The target was the CYTH domain of the inorganic triphosphatase from Haemophilus influenzae: LQEIELKLAISPQIGIELPQYLAKFTILEHQNLFLGNTYYDYPDHFLAKQKMGLRIRQEDQELTLTLKTNGKVVSGLHSRPEYNLPLIEKETPTNAQLRGLYPFEQLPSSTLQPIFSTDFNRTFWLVEFQQSKIEVAFDQGKIIAGEYEQPISEIEFELKSGNVQDLFDFVETLPFERDIYFSSASKAKRGYLLGSKQ

The starting design was a helical minibinder of 91 residues: SKEELKEEIKNINRDVYKLAVRLEKKAVKNLSEKLDDEEKRKRFEEKANEIVEVFEEREKFPDPDETAQEVIESYEKAMKEIRELKDEIAQ

Predicted starting complex, target first:
Amino acid sequence: LQEIELKLAISPQIGIELPQYLAKFTILEHQNLFLGNTYYDYPDHFLAKQKMGLRIRQEDQELTLTLKTNGKVVSGLHSRPEYNLPLIEKETPTNAQLRGLYPFEQLPSSTLQPIFSTDFNRTFWLVEFQQSKIEVAFDQGKIIAGEYEQPISEIEFELKSGNVQDLFDFVETLPFERDIYFSSASKAKRGYLLGSKQ
Amino acid sequence: SKEELKEEIKNINRDVYKLAVRLEKKAVKNLSEKLDDEEKRKRFEEKANEIVEVFEEREKFPDPDETAQEVIESYEKAMKEIRELKDEIAQ
Repeated sequence: LQEIELKLAISPQIGIELPQYLAKFTILEHQNLFLGNTYYDYPDHFLAKQKMGLRIRQEDQELTLTLKTNGKVVSGLHSRPEYNLPLIEKETPTNAQLRGLYPFEQLPSSTLQPIFSTDFNRTFWLVEFQQSKIEVAFDQGKIIAGEYEQPISEIEFELKSGNVQDLFDFVETLPFERDIYFSSASKAKRGYLLGSKQ
Repeated sequence: SKEELKEEIKNINRDVYKLAVRLEKKAVKNLSEKLDDEEKRKRFEEKANEIVEVFEEREKFPDPDETAQEVIESYEKAMKEIRELKDEIAQ
């Protein structure tokens, strides 16, 4: 089975309370980082139409060009293959770089352009629960497309080892009192939708 | 095998529905608290709980042809409907 991930949209208040509640568990890893991303596509949204996402991610001083592609999942959960290229400078990606990442048969002759950005803080914990190791990631920030903004406030729970029942049991034991719900939309999908309001 | 895969999908979908039901019930309670009188809250809860009951039945009888992603998308639709119902009753 591929790794299983649950994404929940939460209010900022829940995110503030989360570290205290997680401290009751064994924490194997814990990090805070800022992730700045600029998403690019062609004017006709050639990549989005194929359910692909192209971004430059800035993590501290490191820049990475990432292409996420559309994958299939047999057991009812999905993964999206990623192709990465380290960058020295943040510049608009070129068709040559895209051909180096993925075997496109044909690319538009137009130039890639920025469509939207996402800026968020990610705090994650690797938690030991019952027979499993579960990564908990809290993302808080914004999606920005031109004049429009949309908040990012979400938690992801990923089973790193063990069994699926532990993952669901873990989520159910957390003291989330309100404003919690499943979220299926990726940050990229939300960014394209926000940009389409222009 | 094909039969083993179908059984695994059923188990995963049951667990997703179980969590979805609990999240829907919490949402109904939270939205009900935002209504300003007891009759509105009772009316909302009666109607909103009908939506929750659909998911409770799906938990008991999972569809092996439904993916976990499809379950989550159905949940998102149900939550939108519940929120709209609250707004209608609050008028």

The site on the target comprised a helix bearing F168 and E172, a loop including F176 to D179, a strand from I180 to F182, and a second loop around S75. All structures and binding effects described here were predicted by computation, and none was measured. Mutation positions refer to the binder.

## Variant 1

Mutating A to I at position 20 and Y to V at position 75 made no predicted difference. With or without these branched side chains in helices 1 and 3, the binder could not be placed reliably on the target, and the starting design was retained.

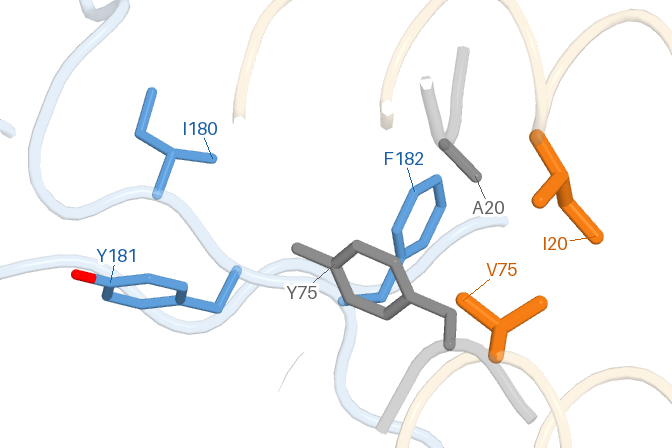
A to I at position 20 and Y to V at position 75 near target I180, Y181 and F182, with old side chains gray, new ones orange and target residues blue. Dashes in these pictures mark polar contacts in a single prediction; only those that persist from model to model count as bonds in the text.

## Variant 2

The combination of D to K at position 15 and L to M at position 19 was predicted to be roughly neutral. Reversing a charge and making a nonpolar side chain more flexible left the binding mode undefined, and neither mutation was kept.

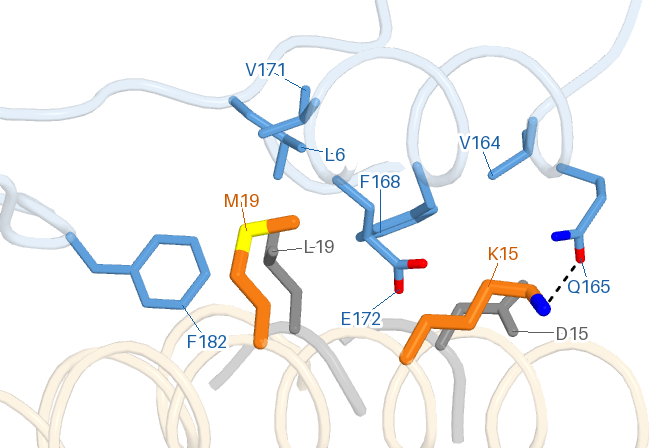
D to K at position 15 and L to M at position 19, with target Q165, F168 and E172.

## Variant 3

With A to S at position 20, the prediction stayed just as poor. The added hydroxyl on helix 1 brought no convincing docked structure, so alanine remained.

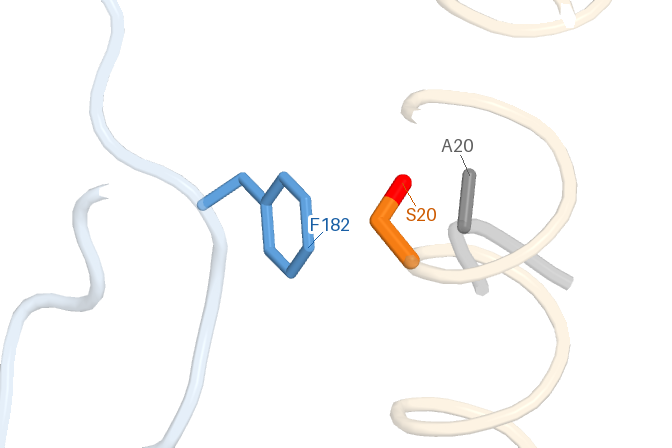
A to S at position 20, with target F182.

## Variant 4

Changing K to I at position 10 had no predicted effect. The placement of the binder remained uncertain after this trade of a charge for a hydrophobic group, and the mutation was dropped.

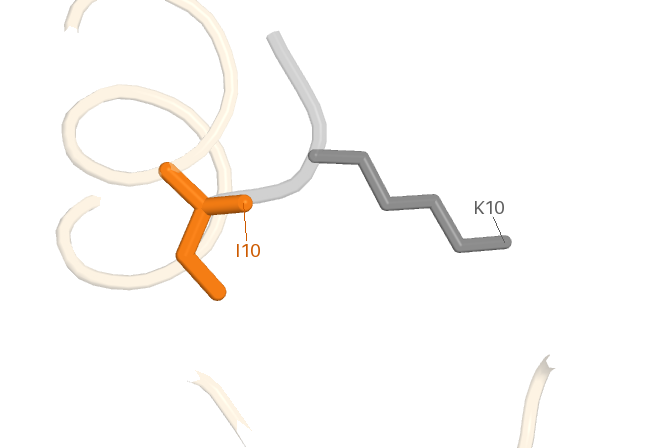
K to I at position 10, with the old binder overlaid on the new pose and no target residue near enough to draw.

## Variant 5

Together, A to Y at position 20, K to I at position 26 and I to M at position 72 left the prediction as weak as before. There was still no dependable interface against which to judge the individual side chains. The starting sequence remained the best design so far.

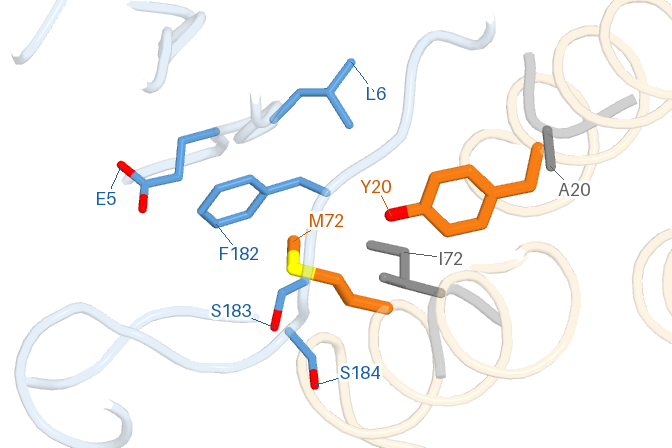
A to Y at position 20 and I to M at position 72, with target L6, F182 and S183.

## Variant 6

The mutations K to R at position 18, L to F at position 23 and A to N at position 27 had a large positive predicted effect. Helix 1 now took up a defined position. R18 formed salt bridges with target D169 and E172, F23 nestled against target L8, I180 and F182, and N27 lay against target Y181.

Arginine suited the acidic side of the target helix, and a phenyl ring plausibly filled the hydrophobic patch better than leucine. Because the mutations came together, none could be credited alone. All three were carried forward.

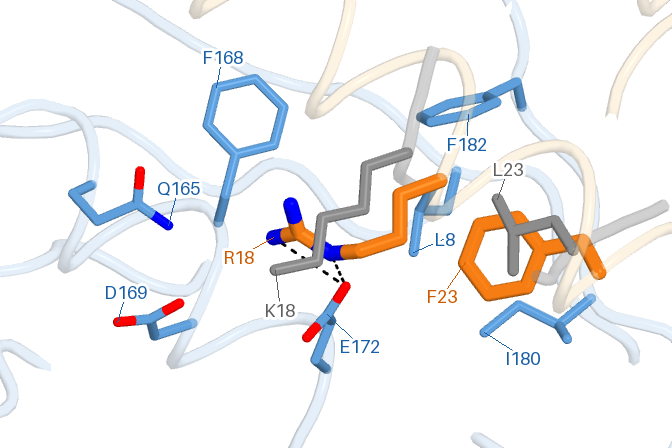
K to R at position 18 and L to F at position 23, with target L8, D169, E172, I180 and F182.

## Variant 7

For L to W at position 19, R to D at position 22 and A to L at position 68, the predicted effect was strongly negative. Previously, L19 had rested on target F168, V171, E172 and F182, R22 had hydrogen-bonded to the backbone of target E172 and L174, and A68 had adjoined target S75 and L77.

The variant lost its defined binding mode and was discarded. The larger side chains may have crowded the interface, while aspartate could not replace arginine as a donor to backbone carbonyls.

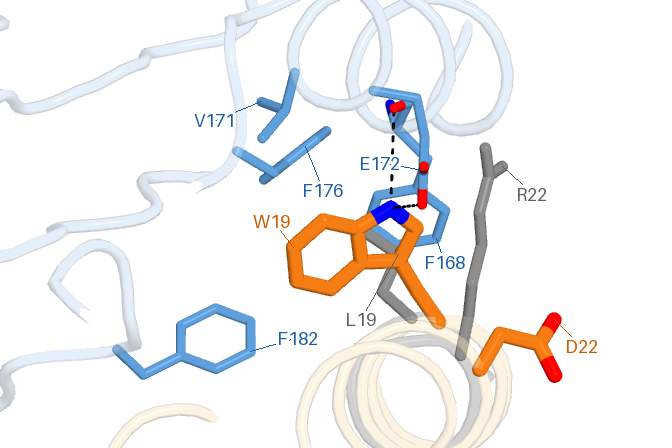
L to W at position 19 and R to D at position 22 near target F168, E172 and F176, with the old binder overlaid on the new pose.

## Variant 8

In helix 3, Y to H at position 75 and M to I at position 79 gave a positive predicted effect. H75 kept tyrosine's contacts with target Y181 and F182 and added a hydrogen bond to the F182 backbone. I79 leaned on target Y181, whereas methionine had had no consistent partner.

Elsewhere, F23 reached target Y181, and N30 and E76 gained hydrogen bonds to target D179 and S183, respectively. Losses included the salt bridge from R18 to target D169. A closer fit along the strand probably outweighed them, and both mutations joined the best design so far.

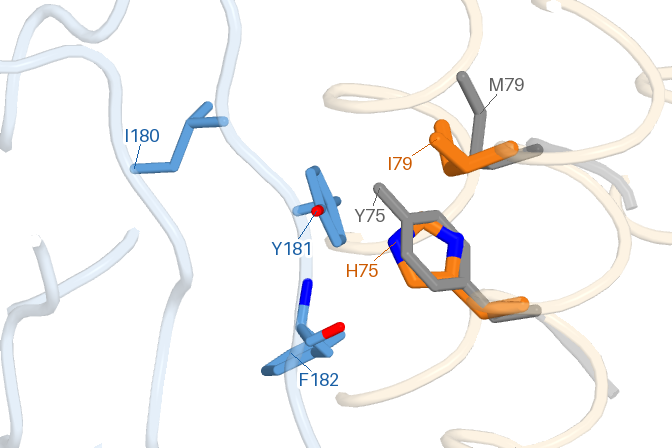
Y to H at position 75 and M to I at position 79, with target I180, Y181 and F182.

## Variant 9

On its own, K to I at position 26 had a positive predicted effect. Lysine had formed a salt bridge with target E177, whereas isoleucine sat against both F176 and E177. Covering the aromatic residue was probably worth more than an ion pair competing with water.

The mutation was kept. It had not rescued variant 5, perhaps because that design lacked a settled interface to build on.

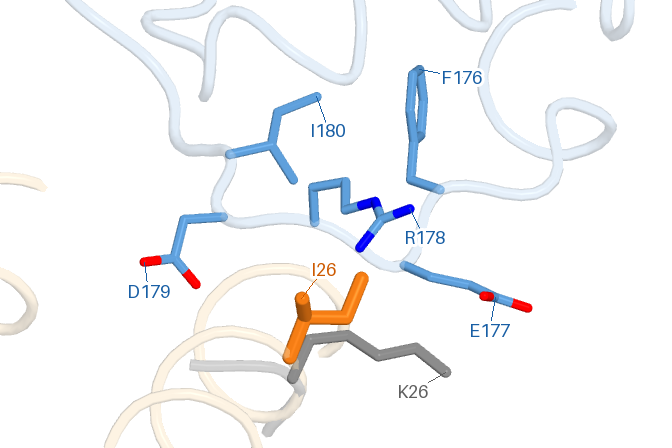
K to I at position 26, with target F176 to I180.

## Variant 10

When I was changed to Y at position 26, the predicted effect was negative. Tyrosine touched target E177 but not F176. F23 also lost target F176, and R22 lost its hydrogen bond to the backbone of target L174. The long, rigid side chain apparently fitted this loop less well than compact isoleucine, which was retained.

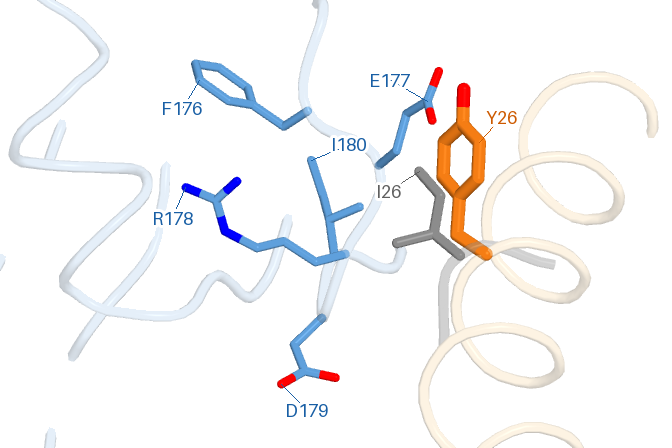
I to Y at position 26, with target F176 to I180.

## Variant 11

Combining N to G at position 27, I to V at position 72 and H to W at position 75 produced a large negative predicted effect. G27 gave up asparagine's hydrogen bond to the backbone of target I180 and only grazed Y181. W75 still met target F182 but lost the backbone hydrogen bond and the Y181 contact.

The binder shifted, with V72 reaching target S75 and G76 while V16 and L19 left target F182. The lost hydrogen bonds may have held it in register, although the mutations' effects could not be separated. None was kept.

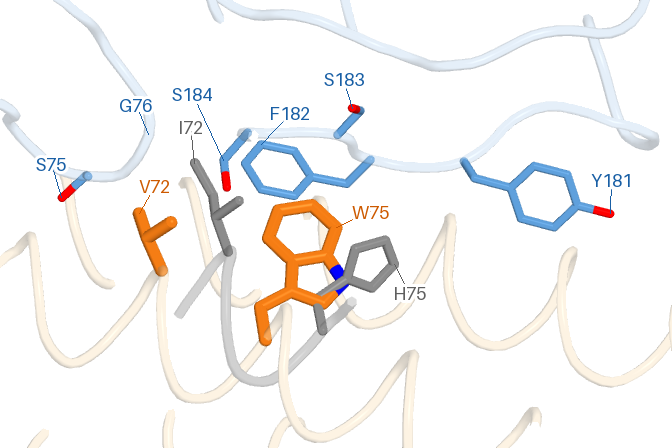
I to V at position 72 and H to W at position 75, with target S75, G76, Y181 and F182.

## Variant 12

The single mutation N to A at position 27 had a negative predicted effect. Asparagine had lain against target D179 and hydrogen-bonded to the I180 backbone, whereas alanine scarcely reached D179. F23 and I26 also parted from target F176. This suggested that the amide both gripped the strand and positioned its hydrophobic neighbors, and N27 stayed.

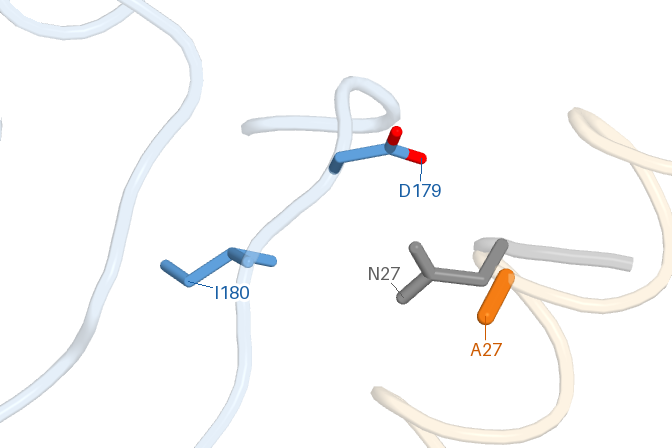
N to A at position 27, with target D179 and I180.

## Variant 13

With D to F at position 15, N to W at position 27 and I to T at position 72, the predicted effect was sharply negative. F15 exchanged aspartate's hydrogen bond to target Q165 for wider contact across L6, F168, V171 and E172. W27 preserved the bond to the target I180 backbone, and T72 touched target S183 and S184 as well as F182.

However, I12 lost target V164, and V16 and L19 lost target F168. The new bulk may have displaced better-fitting packing, and the variant was set aside.

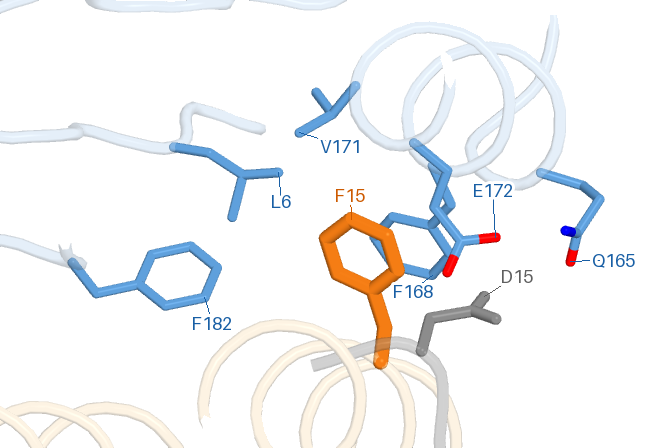
D to F at position 15, with target L6, Q165, F168 and E172.

## Variant 14

Pairing I to K at position 26 with A to L at position 68 had a strongly negative predicted effect. K26 regained its salt bridge to target E177 and also contacted F176, but F23 lost target F176 and R83 lost target Y181. A68 had rested on target G76, whereas L68 met target I4.

Lysine had already ranked below isoleucine, and leucine may have added to the cost by being too large beside the target loop. Neither mutation was adopted.

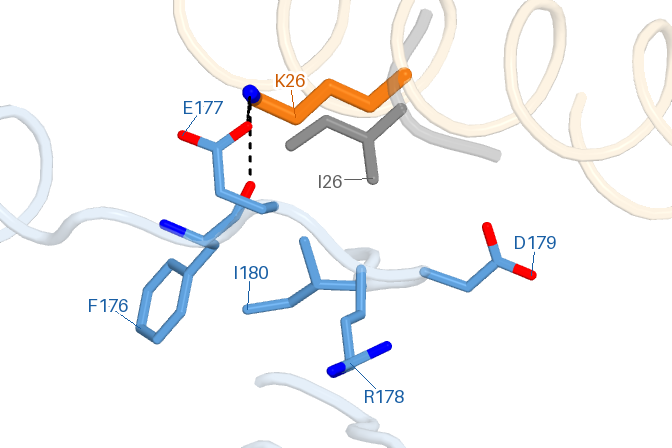
I to K at position 26, with target F176 to I180.

## Variant 15

Mutating E to L at position 8, L to H at position 19 and R to Y at position 22 had a large negative predicted effect. E8 had hydrogen-bonded to target S75, L19 had covered the patch around target F168, and R22 had bonded to the target backbone. The variant had no reliable binding mode and was rejected. As in variant 7, positions 19 and 22 changed together, suggesting that at least one of them mattered greatly.

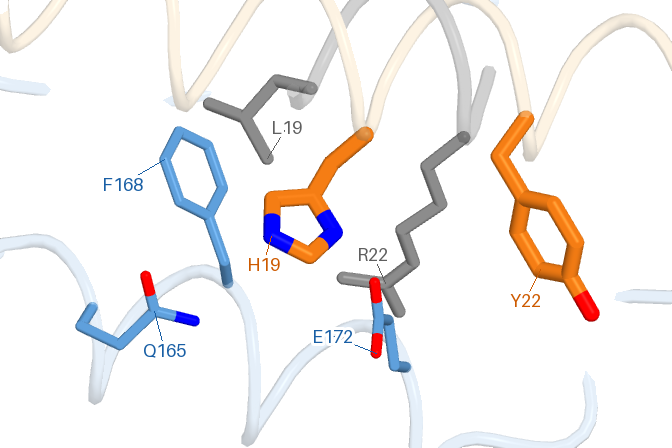
L to H at position 19 and R to Y at position 22 near target Q165, F168 and E172, with the old binder overlaid on the new pose.

## The resulting design

Variant 9 was the best overall, with a confidently predicted interface and a ranking far above the start. It carried R18, F23, I26, N27, H75 and I79: SKEELKEEIKNINRDVYRLAVRFEKINVKNLSEKLDDEEKRKRFEEKANEIVEVFEEREKFPDPDETAQEVIESHEKAIKEIRELKDEIAQ

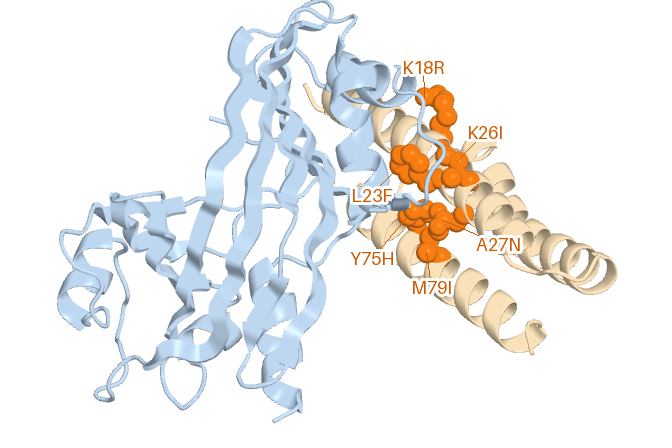
The final complex, with the target pale blue, the binder pale orange and side chains differing from the start as orange spheres.

The predictions favored a hydrophobic stripe along binder helix 1, with I12, V16 and L19 over target F168, an aromatic F23 against the strand at I180 to F182, and a compact I26 beside target F176. Helix 3 extended this surface with I72 and I79 on target F182 and Y181.

Around that core, they favored side chains able to hydrogen-bond to the target backbone: arginine at 22, asparagine at 27 and histidine at 75. They disfavored lysine or tyrosine at 26 and alanine at 27. On the less direct evidence of combined mutations, they also argued against replacing L19 and R22 or adding bulk at positions 15 and 68.